Shaping a nanobody against Cas2

The nanobody covered a mixed surface of strands, loops and one side of a helix on its target, the CRISPR-associated endoribonuclease Cas2 from Actinomycetes. All structures and binding effects described here were computed, not measured.

The target sequence was: MADDPMWLVVMFDLPVVTKAQRRAATQYRNRLLDCGFSMVQFSVYARYRPTGGTDVPVMNAVTRGIPAGGKVRVMTVTDKQWSSMMRFSNNKEETEPETPEQLTIF

The starting nanobody was: QLQLVESGGGLVQAGGSLRLSCTASGSAEFMGWFRQGPGKEREFVAYIGGFGWTTYYADSVKGRFTISRDNAKNTLYLQMNSLKSEDTAVYYCAARRDLVDDSIVWGKGTRVTVSS

Numbering ran sequentially along each chain, with no antibody scheme. On the target, a strand from Met11 to Leu14 led into a loop of Pro15, Val16 and Val17. Around them lay the Phe42 and Ser43 loop, a strand bearing Lys71 and Arg73, and a helix bearing Arg22, Ala25 and Arg29. Each variant made one binder swap in the running best, initially the starting nanobody.

The swap p.Tyr47Asn replaced a tyrosine that lay against target Val16 and Val17 and hydrogen-bonded to the Leu14 backbone. Predicted binding was weaker, and no reliable pose emerged. Asparagine was probably too short and polar to both cover the valines and reach that backbone.

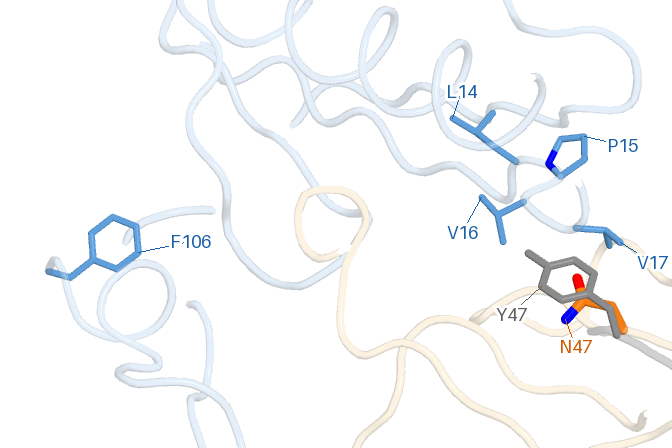
The p.Tyr47Asn swap, with the old side chain gray, the new one orange and target residues, including Leu14 to Val17, blue. These views use one predicted model apiece and draw its polar contacts as dashes; the description keeps to bonds found in a majority of the models.

In p.Ser103Phe, the original serine only grazed the target's Leu103. Predicted binding stayed about the same, and the swap was not kept. Phenylalanine found no steady partner, the pose shifted, and binder Glu29 lost its salt bridge to target Arg29.

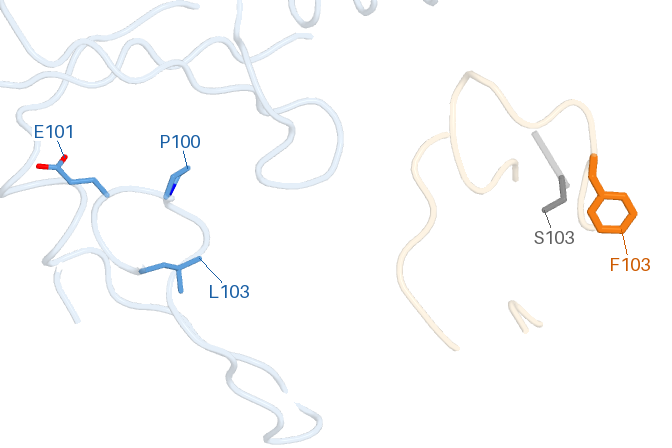
The p.Ser103Phe swap with target Pro100, Glu101 and Leu103.

Next, p.Phe51Leu replaced a ring that touched target Met11, Phe12, Asp13, Ser43 and Val44. Predicted binding was stronger, and this variant became the running best. Leucine still met Met11, Asp13 and Ser43 and preserved the position's backbone hydrogen bond to Asp13. The contacts alone did not explain the gain, though a smaller hydrophobic group may have fitted more easily.

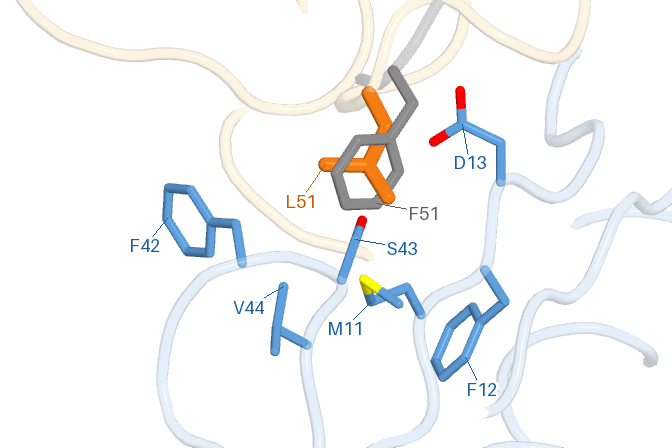
The p.Phe51Leu swap with target Met11 to Asp13 and Phe42 to Val44.

The swap p.Trp53Phe changed a residue that spread over target Met11, Phe12, Asp13, Lys71 and Arg73, its backbone hydrogen-bonding to Asp13 and Lys71. Predicted binding became far weaker, and the binder could not be placed with confidence. Phenylalanine was still aromatic, so the breadth of tryptophan's double ring probably mattered for spanning both strands.

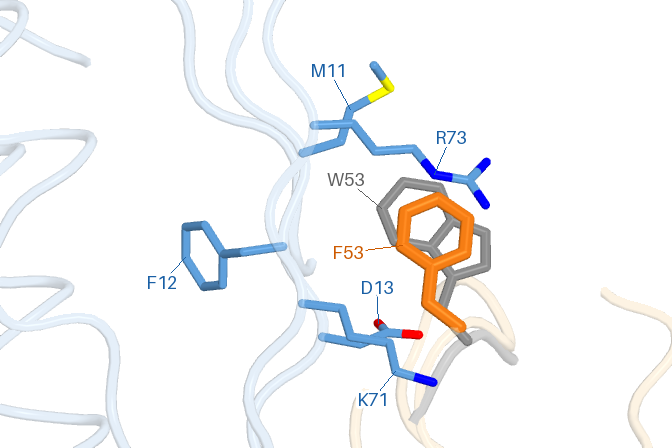
The p.Trp53Phe swap with target Met11 to Asp13, Lys71 and Arg73.

With p.Leu99Ile, an isomer replaced a leucine resting on target Val16, Arg22 and Ala25. The result was weaker predicted binding. Isoleucine sat further along the helix, on Ala25, Thr26 and Arg29, while binder Glu29 lost its salt bridge and binder Thr54 left target Pro15. Branching closer to the backbone may have unsettled the surrounding fit.

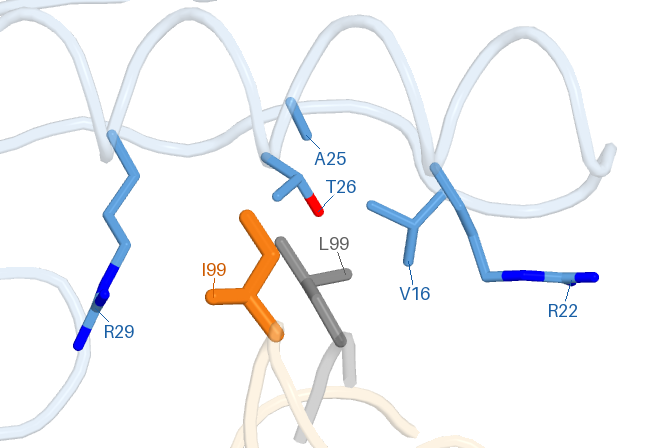
The p.Leu99Ile swap with target Val16, Arg22, Ala25, Thr26 and Arg29.

The variant p.Leu51Val shortened the leucine lying against target Met11, Asp13 and Ser43. Its predicted binding was much weaker, with no dependable pose. Valine was hydrophobic too, but probably lacked the reach of leucine or phenylalanine.

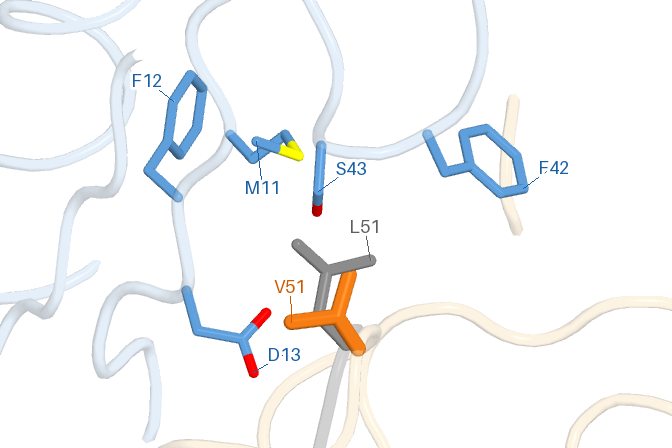
The p.Leu51Val variant laid onto the earlier pose, with target Met11, Asp13 and Ser43.

In p.Gly49Tyr, a ring replaced a glycine that scarcely met target Asp13. Predicted binding was far weaker, and the complex could not be modelled confidently. There may have been no room for tyrosine, or the backbone may have needed glycine's flexibility. Little contact need not mean free space.

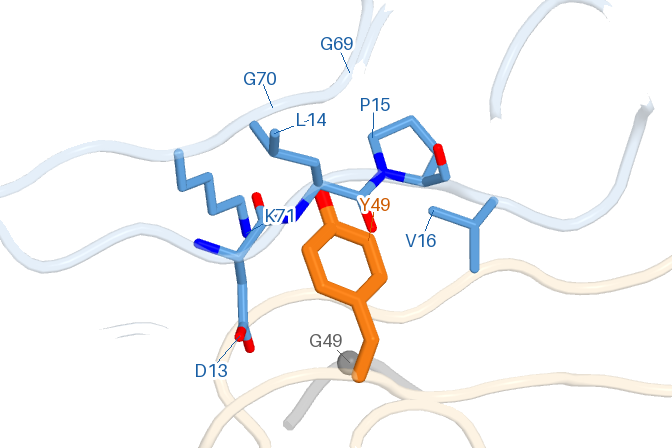
The p.Gly49Tyr variant laid onto the earlier pose, with target Asp13 to Val16 and Gly69 to Lys71.

The swap p.Phe30Glu put an acid where a ring had leaned on target Val16. Much weaker predicted binding followed, and the binder's placement was uncertain. A charged group is costly to withdraw from water, and a valine surface probably offered nothing in return.

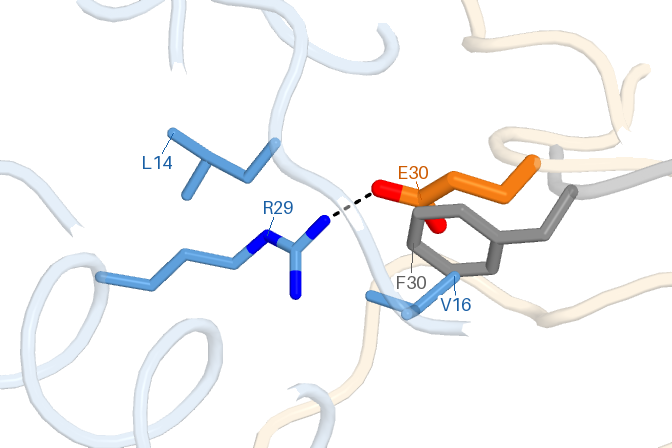
The p.Phe30Glu swap with target Leu14, Val16 and Arg29.

Then p.Leu51Asn exchanged the leucine on target Met11, Asp13 and Ser43 for an amide of similar size. Predicted binding was far weaker, and no convincing pose was found. Size alone apparently did not suffice, which suggested a need for a nonpolar group beside Met11.

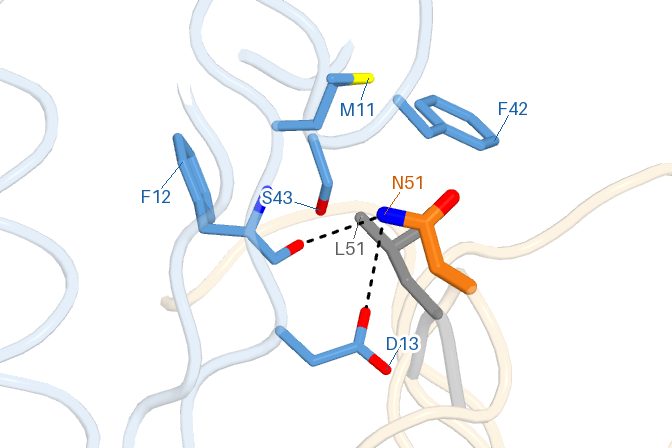
The p.Leu51Asn swap with target Met11 to Asp13, Phe42 and Ser43.

The swap p.Arg96Glu reversed the charge of an arginine that touched target Arg22, positive beside positive. Binding was predicted to be far weaker, with no reliable pose. Simple charge pairing would have suggested the opposite. Arginine's packing, or a role in shaping its own loop, may have outweighed the repulsion.

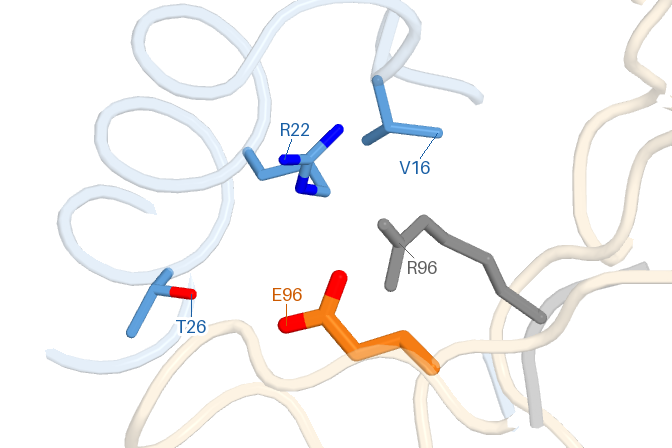
The p.Arg96Glu swap with target Val16, Arg22 and Thr26.

In p.Phe30Ile, a branched hydrophobic group replaced the ring against target Val16. Predicted binding was much weaker, and the pose was unresolved. Taken with the glutamate variant, this suggested that the position needed phenylalanine's flat shape or reach as well as its nonpolar character.

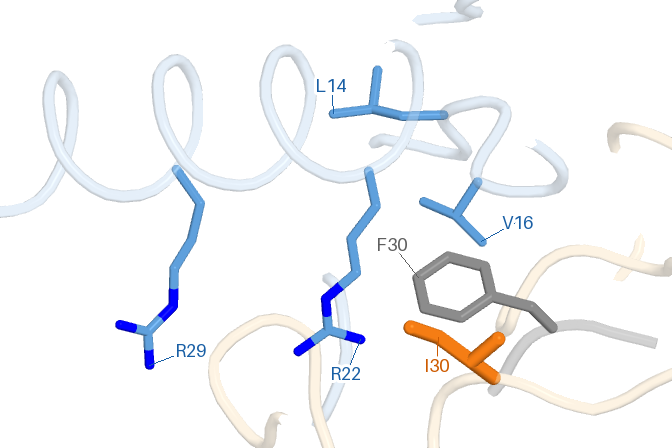
The p.Phe30Ile swap with target Leu14, Val16, Arg22 and Arg29.

The swap p.Gly50Tyr added a ring to a residue whose only contact was a backbone hydrogen bond to target Asp13. Stronger predicted binding made this the running best, with Leu51 retained. Tyrosine kept the bond and reached target Phe42 and Ser43, probably covering surface that glycine had left open.

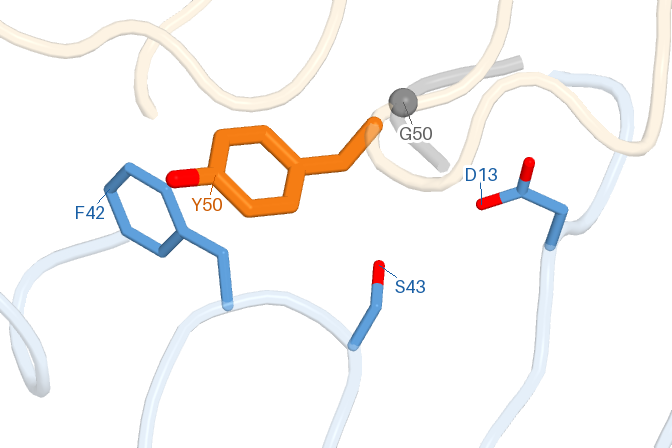
The p.Gly50Tyr swap with target Asp13, Phe42 and Ser43.

In that background, p.Leu51Ser replaced a leucine touching target Met11, Phe12, Asp13 and Ser43. Predicted binding turned far weaker, leaving no trustworthy pose. Being both short and polar, serine likely combined the drawbacks of valine and asparagine.

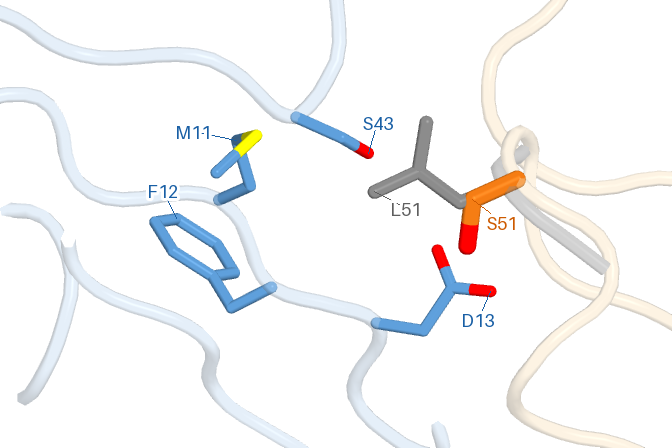
The p.Leu51Ser variant laid onto the earlier pose, with target Met11 to Asp13 and Ser43.

The variant p.Glu29Tyr changed a glutamate that lay on target Phe42 and hydrogen-bonded to both the backbone and side chain of Ser43. Predicted binding was far weaker. Tyrosine kept only the Phe42 contact. Elsewhere, binder Thr54 lost its backbone bond to target Asp13, and binder Ser27 and Tyr47 parted from target Phe42 and Pro15, respectively. New contacts from binder Thr54 and Tyr56 to target Lys71 and Gly69 apparently could not offset these losses.

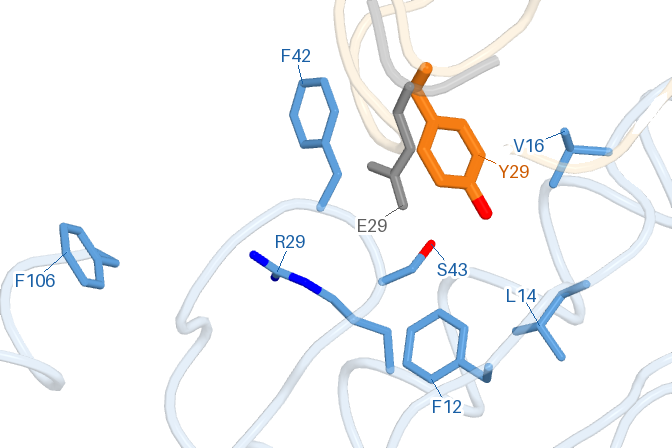
The p.Glu29Tyr swap with target Arg29, Phe42 and Ser43.

With p.Thr54Ile, the change fell on a threonine that touched target Asp13 and Pro15 and hydrogen-bonded to the backbones of Asp13 and Gly69. Predicted binding grew stronger, and Ile54 joined Tyr50 and Leu51 in the running best. Isoleucine gave up the hydroxyl's bonds, kept its own backbone bond to Asp13, and settled against target Asp13, Leu14, Pro15 and Lys71. Broader nonpolar contact probably more than repaid the loss.

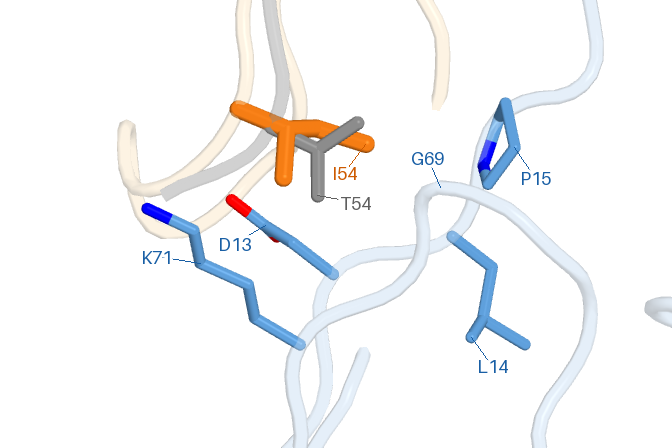
The p.Thr54Ile swap with target Asp13 to Pro15, Gly69 and Lys71.

The swap p.Tyr50Asp put a small acid in place of the ring on target Phe42 and Ser43. Predicted binding weakened. Aspartate held the backbone bond to Asp13 and hydrogen-bonded to Ser43, but it missed Phe42, and binder Glu29 lost its own bonds to Ser43. The acids may have competed for that serine.

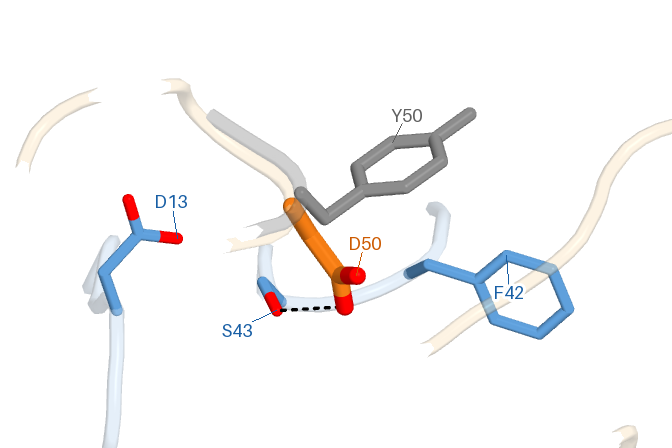
The p.Tyr50Asp swap with target Asp13, Phe42 and Ser43.

In p.Val100Tyr, the original valine just brushed target Arg29. This variant had weaker predicted binding. Tyrosine formed a hydrogen bond to target Asn30, but the pose shifted and binder Glu29 lost its bonds to target Ser43. A gain at the edge seemed to have cost more useful contacts.

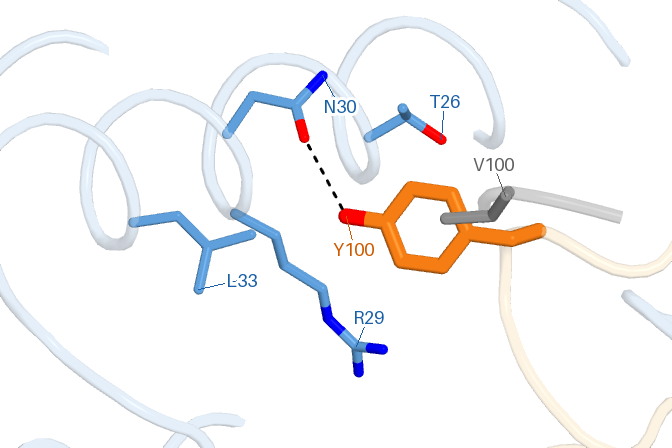
The p.Val100Tyr swap with target Thr26, Arg29, Asn30 and Leu33.

The swap p.Tyr50Gly restored the starting residue, removing the ring from target Phe42 and Ser43. Binding was predicted to be weaker. Only the backbone bond to Asp13 remained, supporting the inference that the ring still contributed with binder Ile54 present.

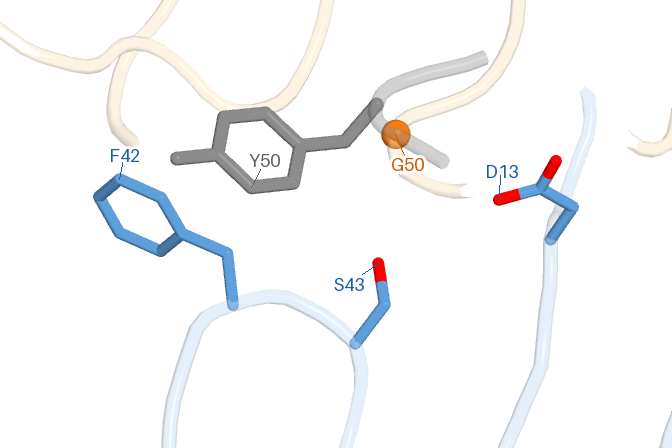
The p.Tyr50Gly swap with target Asp13, Phe42 and Ser43.

The variant p.Ala28Trp enlarged an alanine in marginal contact with target Phe42. Predicted binding was essentially unchanged, and the running best stood. Tryptophan also only skimmed Phe42, so its bulk probably lay outside the interface.

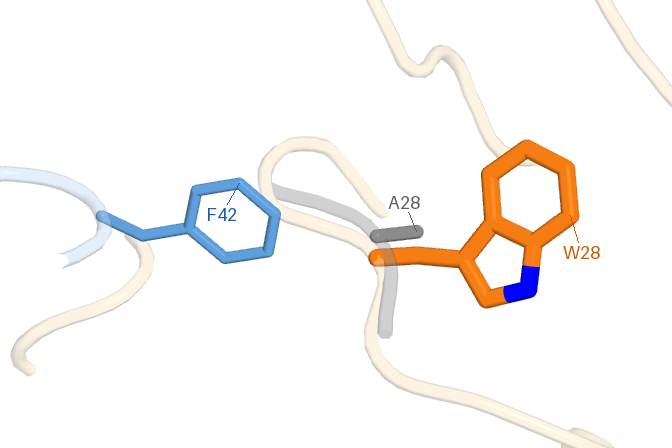
The p.Ala28Trp swap with target Phe42.

The best design overall carried p.Gly50Tyr, p.Phe51Leu and p.Thr54Ile. Its interface was modelled with confidence, and its predicted binding was far stronger than that of the starting nanobody.

Its sequence was: QLQLVESGGGLVQAGGSLRLSCTASGSAEFMGWFRQGPGKEREFVAYIGYLGWITYYADSVKGRFTISRDNAKNTLYLQMNSLKSEDTAVYYCAARRDLVDDSIVWGKGTRVTVSS

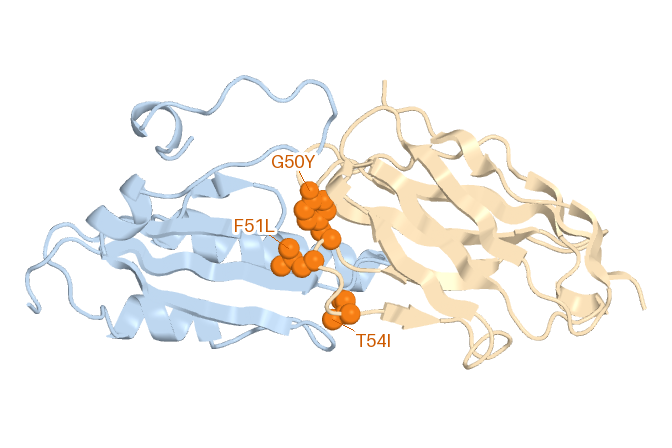
The whole final complex, with the target pale blue, the binder pale orange and the changed side chains as orange spheres.

The predictions favored a binder whose residues 50 to 54 held target Asp13 through backbone hydrogen bonds while their side chains covered the surrounding surface. That meant tyrosine at 50 against target Phe42 and Ser43, a hydrophobic group of leucine's reach at 51, tryptophan at 53 across the strands, and isoleucine at 54 beside target Leu14 and Pro15. Around this core, they favored binder Phe30 and Tyr47 on the target's Val16 loop, binder Glu29 bonded to target Ser43, and binder Arg96 and Leu99 along the helix.

They disfavored short or polar groups at binder position 51, bulk at 49, a smaller ring at 53, loss of the rings at 30, 47 or 50, and charge reversal at 96. Large aromatic groups at the marginal positions 28, 100 and 103 brought no predicted gain. The favored swaps refined the packing around target Asp13 while preserving the backbone bonds to it.